User: The target is ribose-phosphate pyrophosphokinase from Alphaproteobacteria: MFDPIEVRELLIGAARAGNALTYSQMLRLLGYRFTRPKMRALCKVLDSIDQDGRVAGEPDLAVLVVRQSDGLPGQGWFVARSHLAETMKGTWPLDWEGADAKAYVKLHQEQAFEYWRER

The starting nanobody, numbered sequentially along its chain, is: QVQLQESGGGLVQPGGSLRLSCAASGFIFSHHLMSWVRQAPEKGLEWVSTILGSGRSSYYKDSVKGRFTVSRDNAKNTLYLQMNSLKPEDAAQYYCARFESPGGGGGGGLKLLRGQGTQVTVSS

Predicted structure:
Amino acid sequence: MFDPIEVRELLIGAARAGNALTYSQMLRLLGYRFTRPKMRALCKVLDSIDQDGRVAGEPDLAVLVVRQSDGLPGQGWFVARSHLAETMKGTWPLDWEGADAKAYVKLHQEQAFEYWRER
Amino acid sequence: QVQLQESGGGLVQPGGSLRLSCAASGFIFSHHLMSWVRQAPEKGLEWVSTILGSGRSSYYKDSVKGRFTVSRDNAKNTLYLQMNSLKPEDAAQYYCARFESPGGGGGGGLKLLRGQGTQVTVSS
Repeated sequence: MFDPIEVRELLIGAARAGNALTYSQMLRLLGYRFTRPKMRALCKVLDSIDQDGRVAGEPDLAVLVVRQSDGLPGQGWFVARSHLAETMKGTWPLDWEGADAKAYVKLHQEQAFEYWRER
Repeated sequence: QVQLQESGGGLVQPGGSLRLSCAASGFIFSHHLMSWVRQAPEKGLEWVSTILGSGRSSYYKDSVKGRFTVSRDNAKNTLYLQMNSLKPEDAAQYYCARFESPGGGGGGGLKLLRGQGTQVTVSS
């Protein structure tokens, strides 16, 4: 059970600092050890936060939560992209592990960093 | 109501240049990544370039790197694409686009908002 307000505040703090957080770091800050059920519950809250942020004209924050192994969001973040994925396959942004995926993630993270740095 | 209106297309010879413009309204322009995408006949949409809301950083498809420059003027709510050294394979309908963040709901969450496009034709 995650408080969306608390999760959002942690992400905004990370954005202001110019940092990403791993899933384990997020869970630890929220008072939990890492388990897959907790990680899945966190991902649902992250989706909700971005949904509300889109209405408010804010950039994505879920993109700041990344895997420790490669610094990328989980594969579900990429797969949740729209029906346009079929028409843009192999060019951008659906090469989940390559240089294009890293560049796409970096641009979205930089957008969040610049937005929140002065707010 | 979000509106994007592209202009500046036309006919050029190989090696020529064009500057595309996109007038944006109905949203806080500087808060959004903006992209150029293109579509040639009988092909899907192809991503060309993306620029941060601030204009500070940009990214390009490899085939246009060094030839195309994306920029924005946030005071004028306008996105630009300077296209140099144009090739026949660059001929397409070019669209100014805003990708919406995933909002929820599965694989259908990402949306592409775009204008009517502007045609670029490259022929000798």

Reply: All structures and binding outcomes here are predictions from modeled target–binder complexes, not measurements.

User: What does mutating the binder's Leu110 to Tyr do?

Reply: Predicted binding is essentially unchanged, so the parent stays. This CDR3 leucine rests against target Arg81, and tyrosine also reaches target Leu84. Other CDR3 contacts appear, but binder Asp62 approaches target Asp100, and that repulsion may offset them.

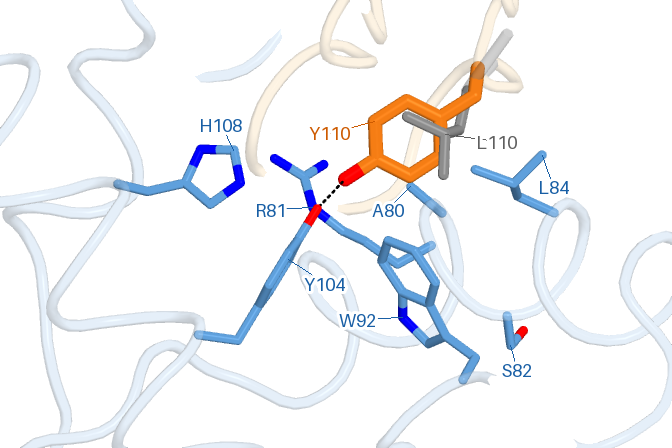
Leu110 to Tyr near target Arg81 and Leu84, with the old side chain gray, the new one orange and target residues blue. These views use one predicted model apiece and draw its polar contacts as dashes; the text counts only contacts that most of the models share.

User: What about Leu33 to Gln in CDR1?

Reply: This candidate ranks worse. Leucine lies against target His108 and Gln111, whereas the glutamine variant cannot be placed reliably. A polar amide may be a poor substitute for that nonpolar packing.

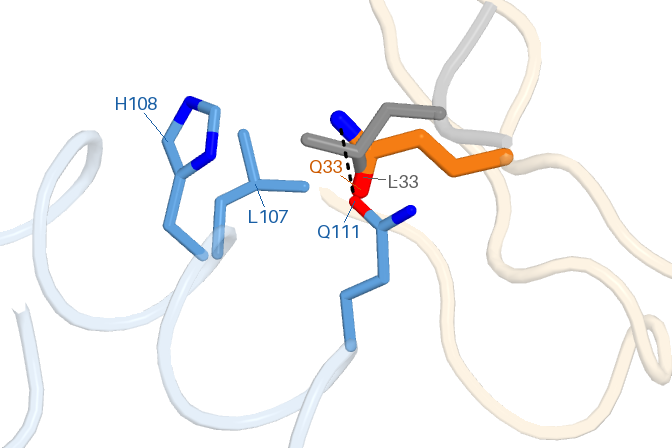
Leu33 to Gln, with target Leu107, His108 and Gln111.

User: And Gly53 to Tyr in CDR2?

Reply: Predicted binding is far weaker. The glycine backbone hydrogen-bonds to target Gln111, and no dependable arrangement emerges with tyrosine. Such a close approach probably leaves no room for a ring.

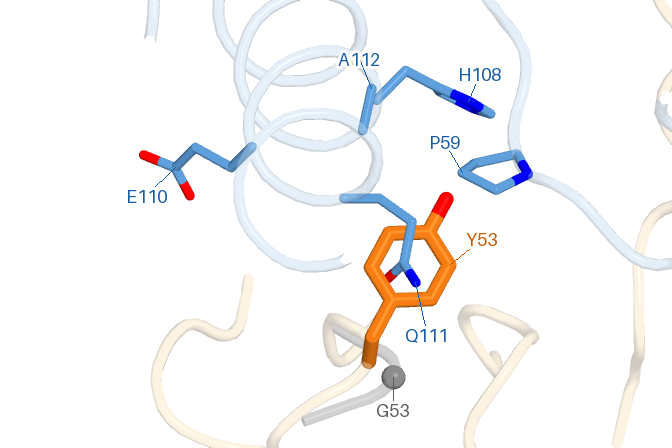
Gly53 to Tyr, overlaid on the parent's pose, with target Glu110, Gln111 and Ala112.

User: How does Gly53 to Ala fare?

Reply: It ranks worse than the parent. The binding orientation is again uncertain, which suggests that even a methyl group disturbs the backbone's approach to target Gln111.

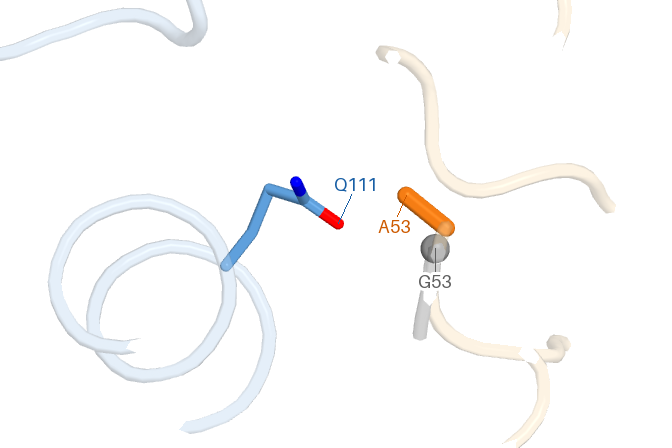
Gly53 to Ala beside target Gln111.

User: What happens with Arg56 to Tyr in CDR2?

Reply: The ranking hardly moves, and arginine stays. It forms a salt bridge with target Glu114 but sits near the like-charged target Arg117. Tyrosine only grazes Glu114, and the pose shifts, adding backbone hydrogen bonds elsewhere. These bonds and the relieved repulsion may balance the lost bridge.

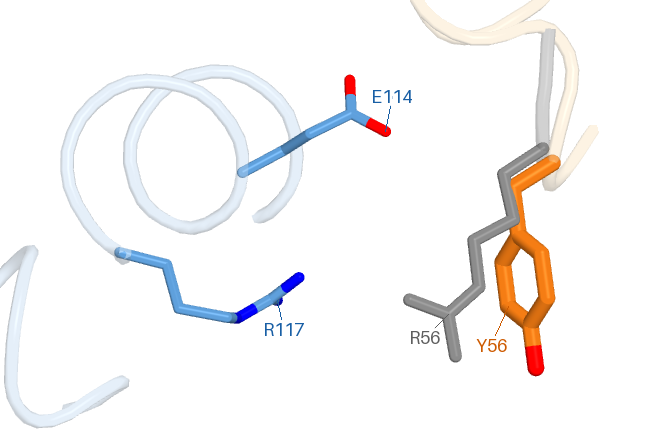
Arg56 to Tyr, with target Glu114 and Arg117.

User: And Thr50 to Ile, also in CDR2?

Reply: Predicted binding is stronger, and this candidate becomes the parent. Both side chains contact target Leu107, though the binder settles differently. Isoleucine keeps threonine's branched shape without its hydroxyl, which plausibly suits this hydrophobic neighbor better.

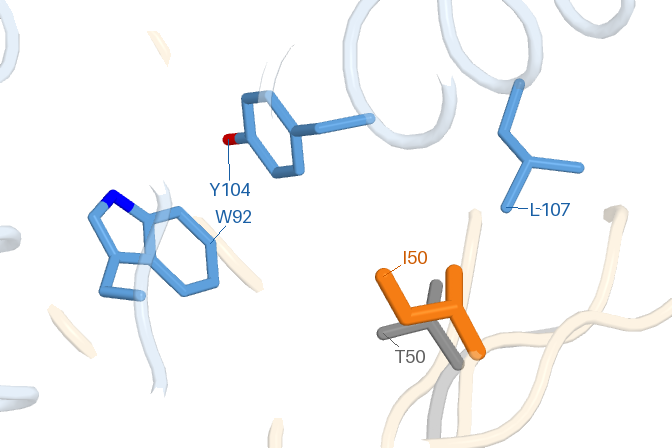
Thr50 to Ile, with target Trp92, Tyr104 and Leu107.

User: What does Leu33 to Ile do on that parent?

Reply: It ranks worse. Isoleucine still meets target His108 and Gln111, and in the shifted pose binder Glu46 gains a backbone hydrogen bond to target Thr91. The contacts do not explain the loss, though branching nearer the backbone may fit less well.

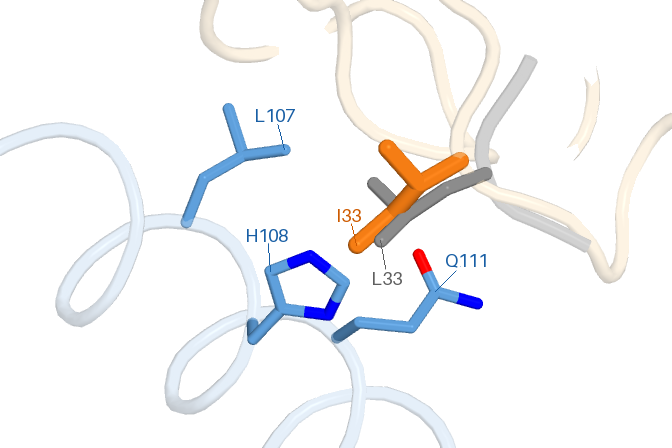
Leu33 to Ile beside target Leu107, His108 and Gln111.

User: How about Gly103 to Met in CDR3?

Reply: The candidate ranks level with the parent and is not kept. Glycine brushes target Asp47, Asp50, Arg54 and Trp77, while methionine leans on target Gln51, apparently an even trade.

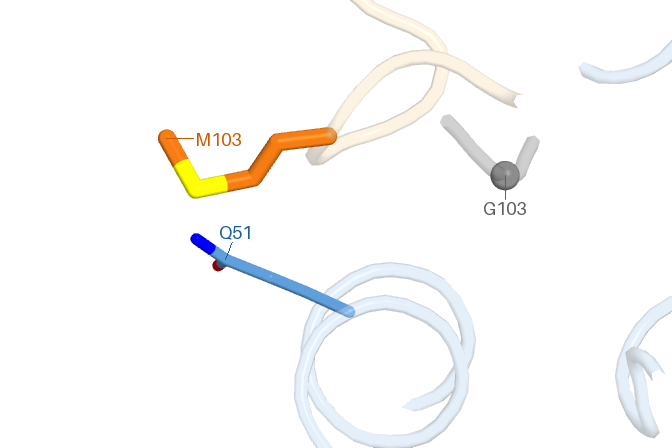
Gly103 to Met near target Gln51, with the parent overlaid on the new pose.

User: And Gly106 to Asp?

Reply: Predicted binding stays about the same, so glycine remains. Faint contacts with target Asp47 and Gly76 give way to a faint one with target Gln51. The added CDR3 charge seems to find no firm partner.

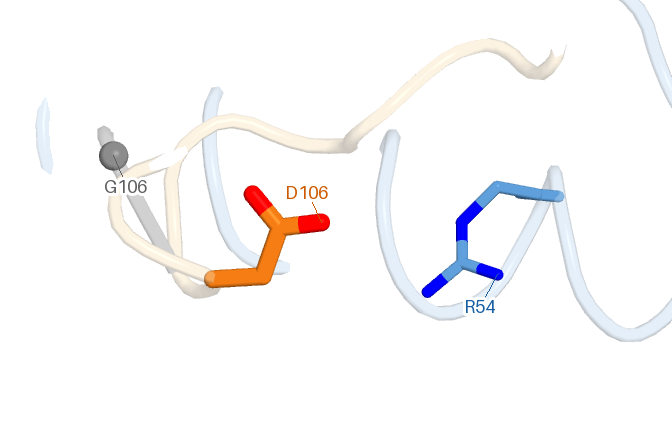
Gly106 to Asp near target Arg54, with the parent overlaid on the new pose.

User: What comes of Phe99 to Glu in CDR3?

Reply: Predicted binding is far stronger, and Glu99 joins Ile50 in the new parent. Phenylalanine sits against target Leu84 and Trp92. With glutamate, the binder repositions, and the side chain hydrogen-bonds to target Tyr104 and His108 while packing against that tyrosine. A carboxylate can accept bonds from both a phenolic hydroxyl and a histidine NH, and this directional pairing likely anchors the loop better.

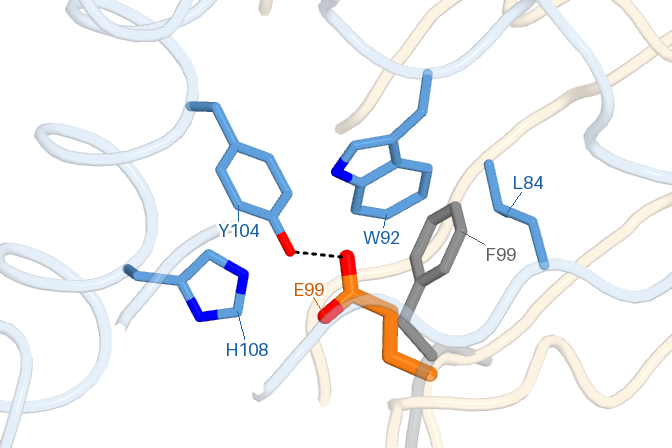
Phe99 to Glu, with target Leu84, Trp92, Tyr104 and His108.

User: What about Ser101 to Pro in the same loop?

Reply: There is no clear change in rank, and serine stays. Proline keeps contact with target Arg54 but loses serine's hydrogen bond to it. Elsewhere, binder Leu45 loses its backbone bond to target Thr91, while binder His31 bonds to target Arg119 and packing grows around target Met88 and Trp92. These changes may cancel.

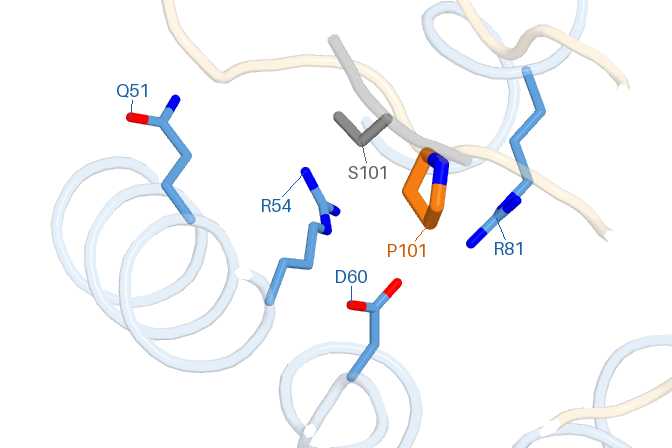
Ser101 to Pro, with target Gln51, Arg54, Asp60 and Arg81.

User: And Gly106 to Leu?

Reply: It ranks about even with the parent, which stays. Neither residue touches the target consistently, so the added hydrophobic surface probably has nothing to cover.

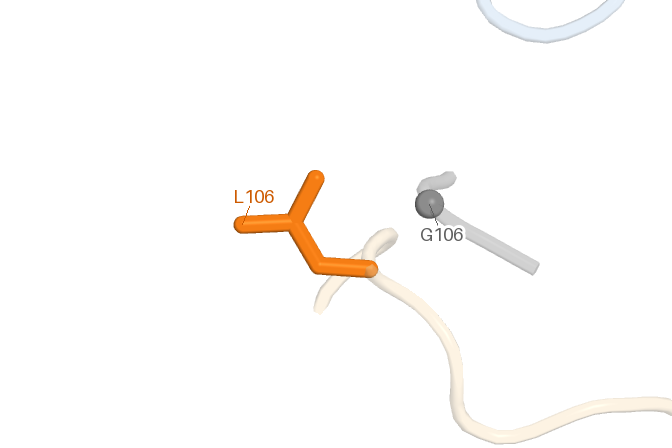
Gly106 to Leu, with no target residue near enough to draw.

User: How does the neighboring Gly107 to Val do?

Reply: Predicted binding is much the same, and the mutation is left behind. Glycine has no lasting target contact, and valine only skims target Gln51, apparently too lightly to matter.

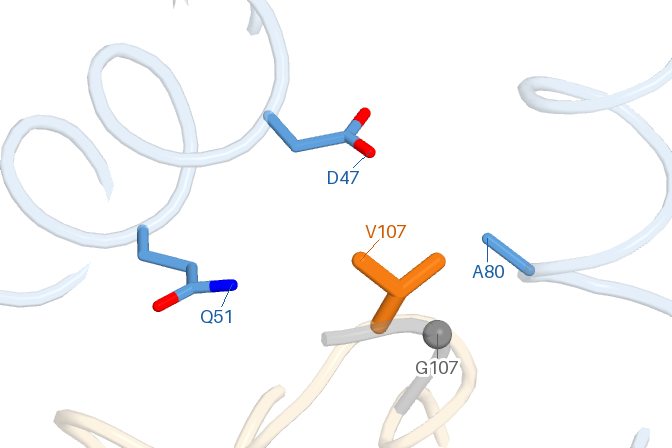
Gly107 to Val, with target Asp47, Gln51 and Ala80.

User: What about Lys111 to Tyr in CDR3?

Reply: Predicted binding is weaker. Lysine lightly touches target His83, whereas tyrosine finds no stable partner. The pose shifts, and despite new contacts elsewhere, binder framework residues Leu45 and Glu46 lose contacts around target Thr87 and Thr91. The cost may therefore be indirect.

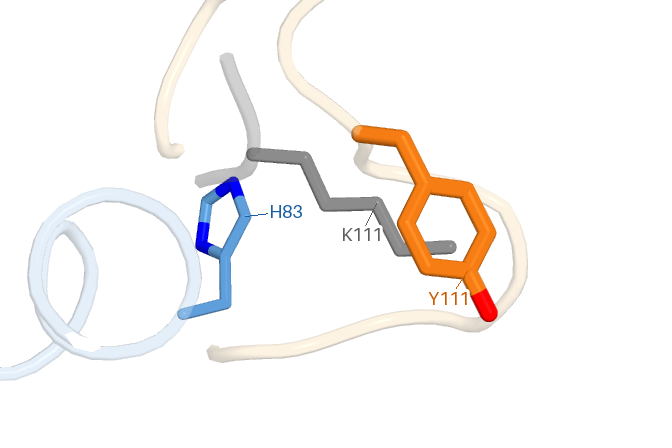
Lys111 to Tyr near target His83.

User: And Gly104 to Ser?

Reply: The ranking is effectively unchanged, so the parent stays. This CDR3 position merely swaps a glancing contact with target Gln51 for one with target Val55.

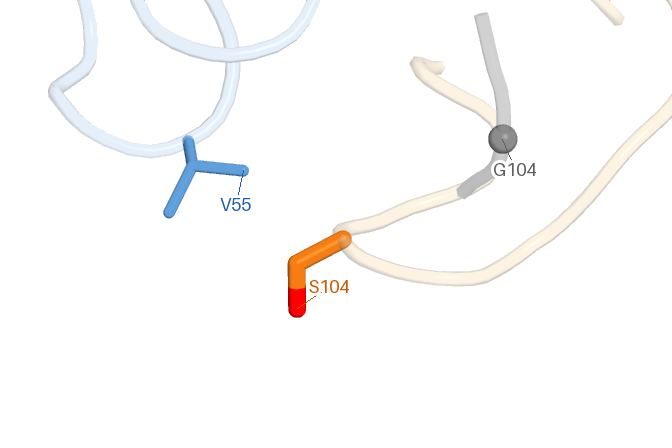
Gly104 to Ser near target Val55, with the parent overlaid on the new pose.

User: What does Gly53 to Pro do?

Reply: This candidate ranks far worse. Proline touches target Gln111 but lacks a backbone NH, and glycine's hydrogen bond to that residue disappears. Binder His31 also loses its backbone bond to target Gln111, and binder Glu99 stops packing against target Tyr104, suggesting that the disturbance spreads.

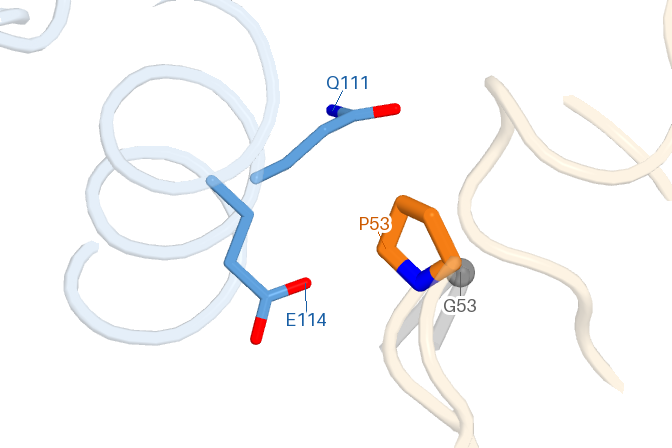
Gly53 to Pro, with target Gln111 and Glu114.

User: Which design ranks best overall?

Reply: The one carrying Thr50 to Ile and Phe99 to Glu ranks far better than the start, with moderate confidence in its predicted interface. Its sequence is: QVQLQESGGGLVQPGGSLRLSCAASGFIFSHHLMSWVRQAPEKGLEWVSIILGSGRSSYYKDSVKGRFTVSRDNAKNTLYLQMNSLKPEDAAQYYCAREESPGGGGGGGLKLLRGQGTQVTVSS

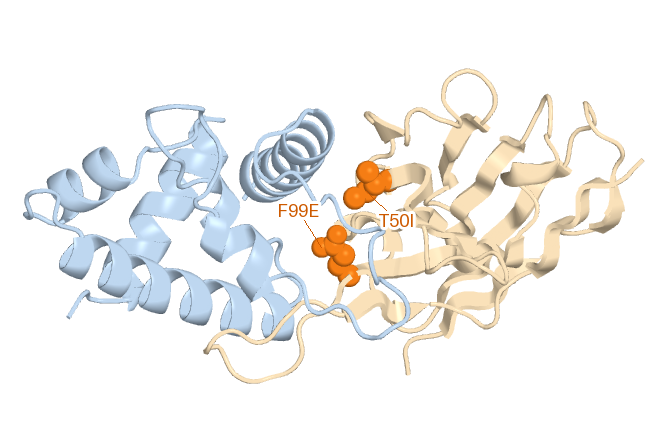
The final complex, with the target pale blue, the binder pale orange and the mutated side chains Ile50 and Glu99 as orange spheres.

User: What does this target want from a binder?

Reply: The predictions favor a close fit along the target helix running from Asp100 to Tyr115. On the binder, that means glutamate at position 99 to hydrogen-bond with target Tyr104 and His108, and nonpolar Leu33, Ile50 and Leu52 around target Leu107. The backbones of binder His31 and Gly53 hold target Gln111.

In the model, binder Ser54 and Arg56 engage target Glu114, binder Tyr59 bonds to target Asp100, and the framework meets target Thr91. Of these supporting positions only Arg56 is varied, and it tolerates tyrosine.

The predictions disfavor alanine, tyrosine or proline at binder position 53, glutamine or isoleucine at 33, and tyrosine at 111. Added side chains in the glycine-rich stretch of CDR3 bring no clear gain, so the predicted advantage lies in matching the helix's chemistry while keeping Gly53 uncrowded.